# Substitutions in a minibinder against a histidine phosphatase family protein

The target is a histidine phosphatase family protein.

Target sequence: MPLFTFCGQQKEKESESGNESAAPEYSATYYLIRHAEKVRTDPKDPDPALNIDGMMRAKRWATYFEPIKLDEIYITKYIRTKQTISFIAQQKQISPKRYDPNTIYSEEFLKETNGKTVLIAGHSNTTPQLVNQLLGEEKFKEMDDSDNSTLFKVTIDGPDKKVETIIVE

Starting binder sequence: MEEEELSEEEAEKAIRKALYAMAKNRNGIDWAFFQLFREAEQKYGGDEEFLELLSFILKFALIDAWLDEEDEQ

Modelled complex:
Amino acid sequence: MPLFTFCGQQKEKESESGNESAAPEYSATYYLIRHAEKVRTDPKDPDPALNIDGMMRAKRWATYFEPIKLDEIYITKYIRTKQTISFIAQQKQISPKRYDPNTIYSEEFLKETNGKTVLIAGHSNTTPQLVNQLLGEEKFKEMDDSDNSTLFKVTIDGPDKKVETIIVE
Amino acid sequence: MEEEELSEEEAEKAIRKALYAMAKNRNGIDWAFFQLFREAEQKYGGDEEFLELLSFILKFALIDAWLDEEDEQ
Repeated sequence: MPLFTFCGQQKEKESESGNESAAPEYSATYYLIRHAEKVRTDPKDPDPALNIDGMMRAKRWATYFEPIKLDEIYITKYIRTKQTISFIAQQKQISPKRYDPNTIYSEEFLKETNGKTVLIAGHSNTTPQLVNQLLGEEKFKEMDDSDNSTLFKVTIDGPDKKVETIIVE
Repeated sequence: MEEEELSEEEAEKAIRKALYAMAKNRNGIDWAFFQLFREAEQKYGGDEEFLELLSFILKFALIDAWLDEEDEQ
């Protein structure tokens, strides 16, 4: 039994957690990437798949994430996001969840991902948008159309929010 | 266990057979993987690690099929 009381005096303790409870009481790590290189030879294709460079990048993404714990993987409805994380999903034995970039940033998503490390594959416009939403500020613009190598790592620990941009060649 | 039971030539033949079978289905996914194989052969045919690349493409297609089955369940 807790002598708790003591605790009472409190000591150190709960006061620090008390202050942090004024901010959302959650922590999470989000890794966000754009889909890998897609086929571009048919501008009428509404859902182009990855080309060979994209498949090879998908393998390099799996190499990058091999030592990193992942709890969940999110993909859009487009085949290229699924293909980008396919080796990771098999490696981690995780079934990806589909998301709509227009609605993913929500109280439900934050609650679902609380305490988790999550990989989110998206697109050149929606990926930096979601990074900005997670940070609560407009820090990043749309990614260059030729950029398939940038990883955004967003770490949230109560009120503290950090972002790293990592280039994975 | 016999290491030569599946020589590199036999492995490549088996992989090519699987990829061609996928192309015969002519659905959107299978066709995309056949095109991926054609691109790989064009860019990397003759390279000493081309067999590994072919096995990689086949694995890619199999994982994609596995993910599709999970979506339907």

All structures and effects on binding reported here come from computation, not from experiment.

## 1. F to T at position 56

The first candidate changes F to T at position 56, in binder helix 3, where the phenylalanine rests against target M55 and K59. This variant should bind the target more tightly than the starting design, and it becomes the baseline.

The threonine keeps target M55 and exchanges K59 for F87. A smaller side chain may let the helix settle more comfortably against this largely nonpolar surface.

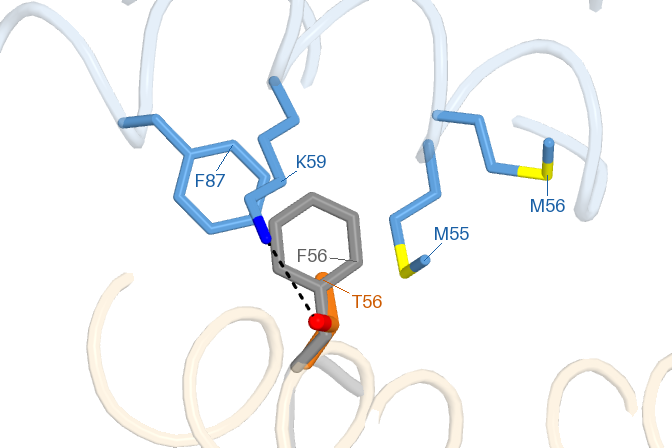
F to T at binder position 56, with the old side chain in gray, the new one in orange, and target M55, M56, K59 and F87 in blue. Only one of the repeated predictions is pictured each time, with dashes for its possible hydrogen bonds; the text goes by what most predictions agree on, which may be fewer bonds.

## 2. E to K at position 70

Near the end of binder helix 3, E to K at position 70 replaces a glutamate that hydrogen-bonds to target S95. The predicted outcome is no real change in binding, so the baseline keeps E70.

The lysine only grazes target S95. The hydrogen bond therefore seems to contribute little, as is common where water can satisfy the same polar groups.

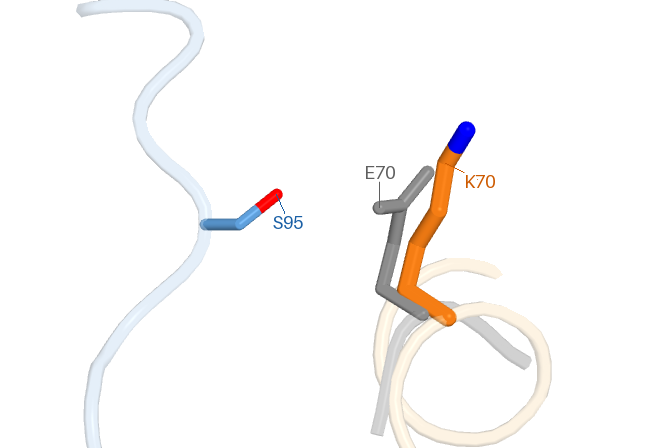
E to K at binder position 70, with target S95.

## 3. E to R at position 52

E to R at position 52 reverses the charge of a binder helix 3 residue that lightly touches target K59. The substitution weakens predicted affinity and is dropped.

The arginine finds no stable partner on the target. A positive side chain probably suits the neighborhood of target K59 less well than a negative one.

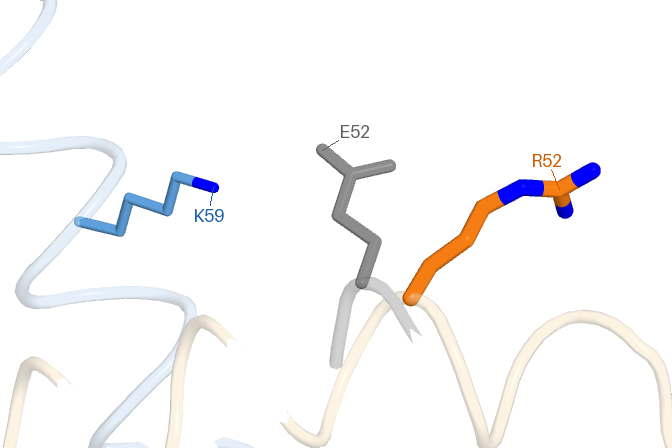
E to R at binder position 52, with target K59.

## 4. Positions 33, 43 and 63

This candidate combines F to Q at position 33, K to A at position 43 and I to E at position 63. In binder helix 2, F33 brushes target Q83 and K43 forms a salt bridge with target D53. In helix 3, I63 lies against target S86, F87 and Q90. According to the prediction, the variant binds far worse than the baseline, which is retained.

The binder can no longer be placed reliably on the target. Burying a charge beside target F87 is a plausible cost, but the substitutions' effects cannot be separated.

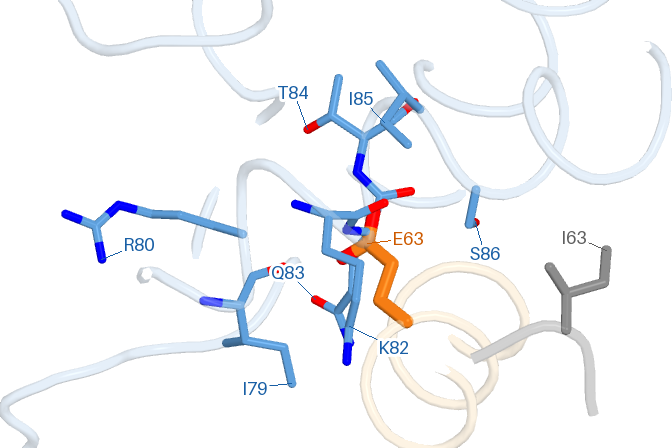
I to E at binder position 63, overlaid on the baseline pose, with target residues including K82, Q83 and S86.

## 5. Positions 53, 67 and 70

Binder helix 3 receives L to V at position 53, L to D at position 67 and E to G at position 70. Beforehand, L53 contacts target I52 and M56, L67 contacts target K82, S86 and P96, and E70 hydrogen-bonds to target S95. The variant should bind much less tightly than the baseline and is set aside.

No dependable binding arrangement emerges. Replacing the leucines may remove nonpolar packing, and all the incoming residues favor helices less than those they replace. Either effect could contribute.

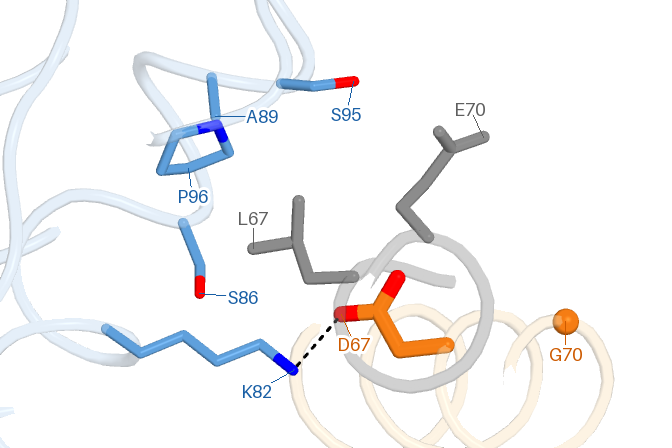
L to D at binder position 67 and E to G at position 70, with target K82, S86, A89, S95 and P96.

## 6. Positions 36, 52 and 59

The substitutions are L to H at position 36 in binder helix 2, with E to D at position 52 and K to P at position 59 in helix 3. Binder L36 sits against target N51 and I52, binder E52 grazes target K59, and binder K59 leans on target F87. The computed outcome is a large loss of binding, and none is kept.

The modelled complex is too uncertain to assign contacts. Proline may distort helix 3, and histidine may suit target I52 poorly, although neither is tested alone.

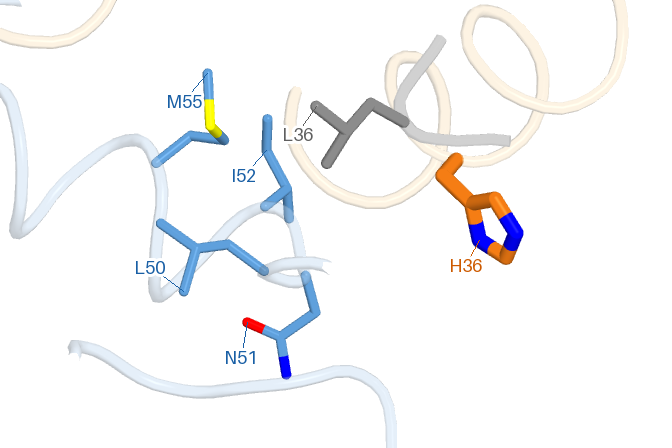
L to H at binder position 36, with target L50, N51, I52 and M55.

## 7. Positions 29, 60 and 71

This candidate carries I to E at position 29 in a binder loop, plus F to L at position 60 and D to E at position 71 in helix 3. In the baseline, I29 touches target I79, F60 touches target M55, Q83 and F87, and D71 forms a salt bridge with target R98. Together the substitutions improve predicted affinity, and the candidate becomes the baseline.

Binder E29 still touches target I79 and adds a salt bridge with target K82. Binder L60 retains target M55 and F87, while E71 both pairs with target R98 and lies along it. Elsewhere, binder T56 gains target K59, binder I57 loses target I52, and binder K43 loses its salt bridge with target D53. Better pairing with the target's positive residues may explain the gain, but no single substitution can be credited.

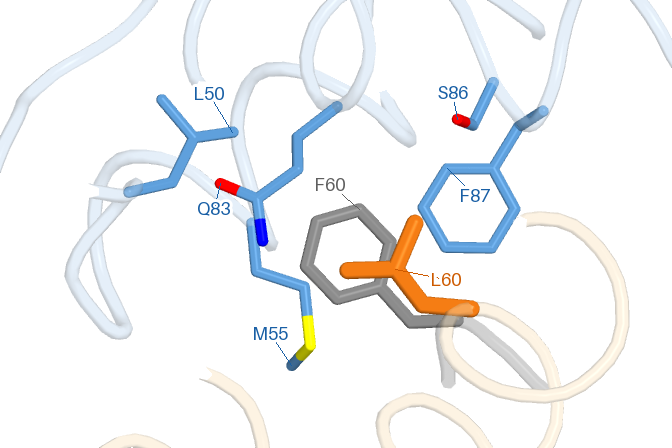
F to L at binder position 60, with target L50, M55, Q83, S86 and F87.

## 8. E to K at position 70 on the updated baseline

E to K at position 70 recurs, again replacing a binder glutamate hydrogen-bonded to target S95. According to the prediction, the variant binds about as well as the baseline, which stays unchanged.

The lysine makes only glancing contact with target S95, and binder W66 loses contact with target A89. The result again suggests that this hydrogen bond is dispensable.

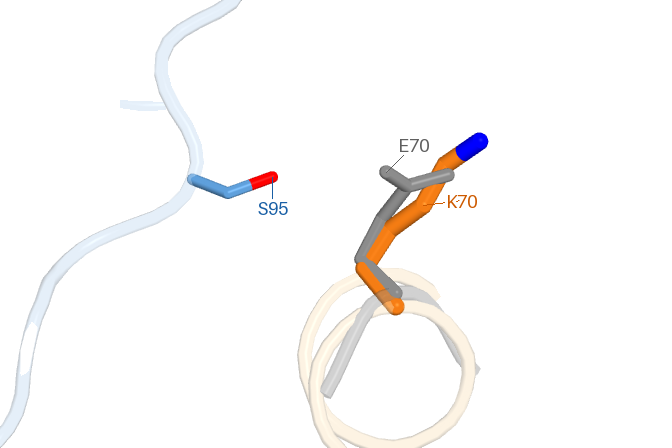
E to K at binder position 70, shown beside target S95.

## 9. Q to R at position 35

Q to R at position 35 alters a residue in binder helix 2 that has no consistent contact with the target. The variant should bind far less tightly than the baseline and is discarded.

Its placement on the target is unreliable, and the contacts do not explain the loss. An indirect effect on the binder's fold or charge distribution is possible.

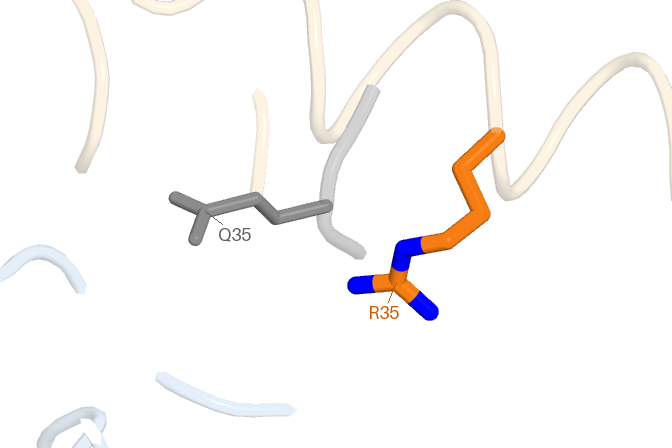
Q to R at binder position 35, overlaid on the baseline pose, with no target residue near enough to draw.

## 10. L to V at position 36

L to V at position 36 shortens a side chain in binder helix 2 that nestles against target N51, I52 and M55. The expected outcome is a large loss of binding, so L36 stays.

No well-defined complex results. Valine is nonpolar too, but it reaches less far and branches closer to the backbone. Leucine's shape thus appears to matter, which is compatible with the loss in candidate 6, where histidine occupies this position.

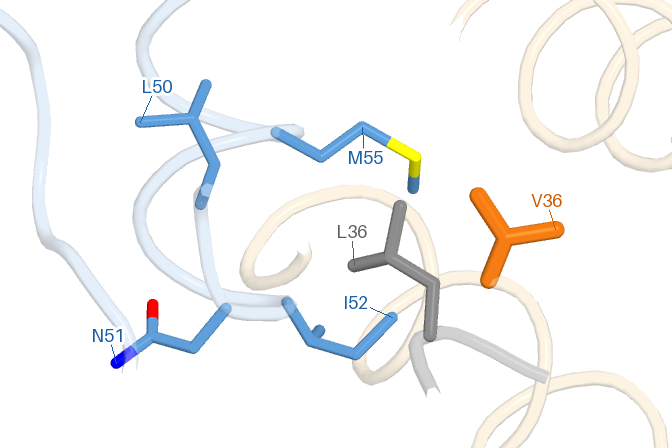
L to V at binder position 36, overlaid on the baseline pose, with target L50, N51, I52 and M55.

## 11. F to N at position 33

F to N at position 33 removes an aromatic ring in binder helix 2 that only skims target Q83. The substitution sharply weakens predicted affinity and is not carried forward.

The variant has no trustworthy pose, and so light a contact hardly accounts for this. The ring may instead support the binder's own core, a role that a polar amide would fill poorly. The same could apply to glutamine in candidate 4.

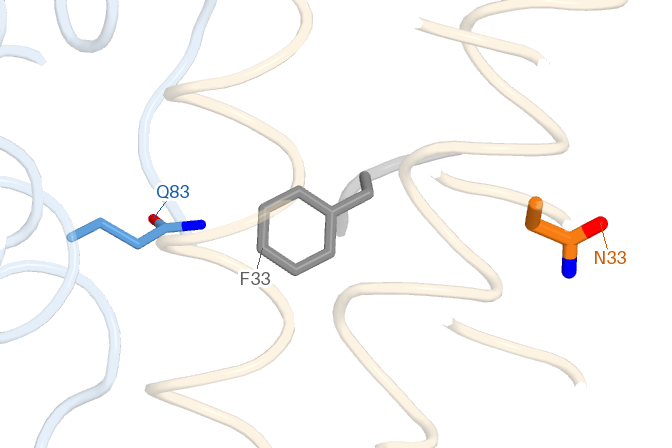
F to N at binder position 33, overlaid on the baseline pose, with target Q83.

## 12. T to V at position 56

T to V at position 56 swaps a hydroxyl for a methyl group in binder helix 3, where the threonine contacts target M55, K59 and F87. According to the prediction, the variant binds far worse than the baseline, so T56 remains.

The pose is too uncertain to show why. Size is an unlikely cause, because valine and threonine are similar in shape. The hydroxyl may help locally, yet the starting design accommodates phenylalanine here, so polarity does not appear to be a strict requirement.

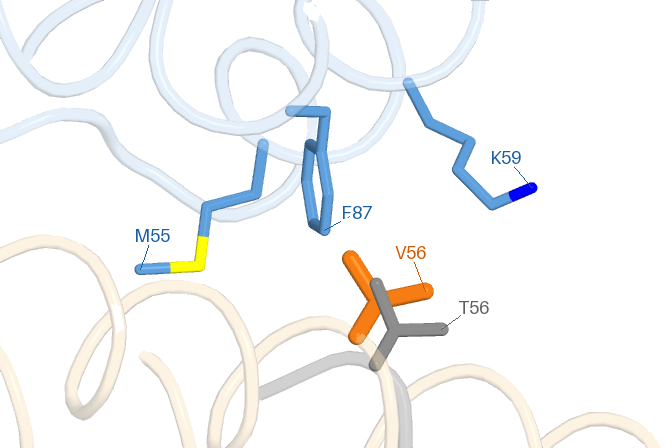
T to V at binder position 56, with target M55, K59 and F87.

## 13. Positions 40, 60 and 67

This candidate joins A to V at position 40 in binder helix 2 with L to F at position 60 and L to I at position 67 in helix 3. Beforehand, A40 touches target I52, L60 touches target M55 and F87, and L67 touches target K82, A89 and P96. The variant should bind much less tightly than the baseline and is dropped.

Binder V40 keeps target I52, F60 adds target Q83 and S86, and I67 trades target A89 for S86. Binder E39 loses its packing against target N51, as does binder W66 against target Q90. Extra bulk and altered branching may shift the helices, although these modest contact changes do not clearly explain so large a loss or identify its source.

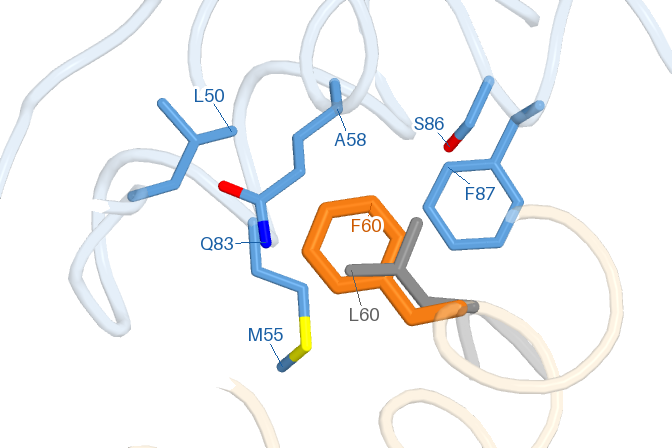
L to F at binder position 60, with target L50, M55, A58, Q83, S86 and F87.

## 14. A to E at position 21

A to E at position 21 places a charge in binder helix 1, where the alanine makes no lasting contact with the target. The predicted outcome is a gain in binding, and the candidate becomes the baseline.

The glutamate has no stable target contact either. Binder F33 now rests more fully against target Q83, while binder A40 loses target I52 and binder W66 loses target A89. The benefit is presumably indirect, perhaps a small adjustment of the helices or a longer-range electrostatic effect.

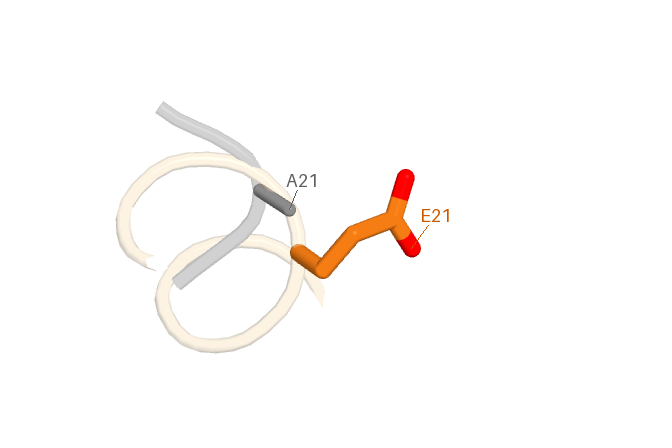
A to E at binder position 21, with no target residue near enough to draw.

## 15. K to R at position 43

K to R at position 43 preserves the charge of a binder helix 2 residue that has no persistent target contact in the baseline. The substitution weakens predicted affinity, so K43 is kept.

The arginine forms a salt bridge with target D53, but binder E39 now lies close to that same aspartate. Repulsion between the acidic side chains may outweigh the new pairing.

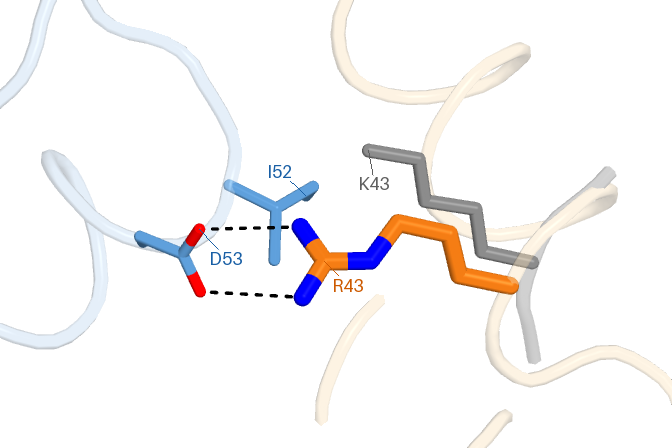
K to R at binder position 43, with target I52 and D53.

## Final design

The best design is candidate 14, which is predicted to bind far better than the starting design and has a confidently modelled interface. It carries A to E at position 21, I to E at position 29, F to T at position 56, F to L at position 60 and D to E at position 71.

Final binder sequence: MEEEELSEEEAEKAIRKALYEMAKNRNGEDWAFFQLFREAEQKYGGDEEFLELLSTILKLALIDAWLDEEEEQ

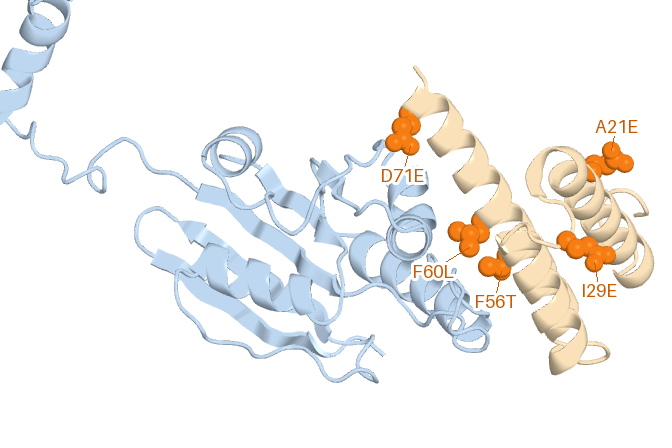
The final complex, with the target in pale blue, the binder in pale orange and side chains that differ from the start as orange spheres.

## What the predictions favor

The predictions favor closely fitted, mostly nonpolar packing over target I52, M55, M56 and F87. Binder L36 and Y44 supply it from helix 2, and L53, T56, I57, K59, L60 and I63 from helix 3. Binder W66 and L67 extend it toward target Q90 and P96. Single substitutions most directly support leucine at position 36, threonine at 56 and phenylalanine at 33.

Around this patch, the favored design sets acidic side chains against the target's basic ones: binder E52 with target K59, binder D64 and D68 with target K82, and binder E71 with target R98. Glutamate is also favored at position 21, away from the contact surface, whereas position 70 accepts glutamate or lysine.

The predictions disfavor valine at binder positions 36 and 56, asparagine at 33, and arginine at 35, 43 and 52. Acidic residues at 63 or 67 and proline or glycine in helix 3 are also suspect, though they appear only in combinations. Against this target, neither a conservative substitution nor an added salt bridge guarantees that predicted binding is preserved.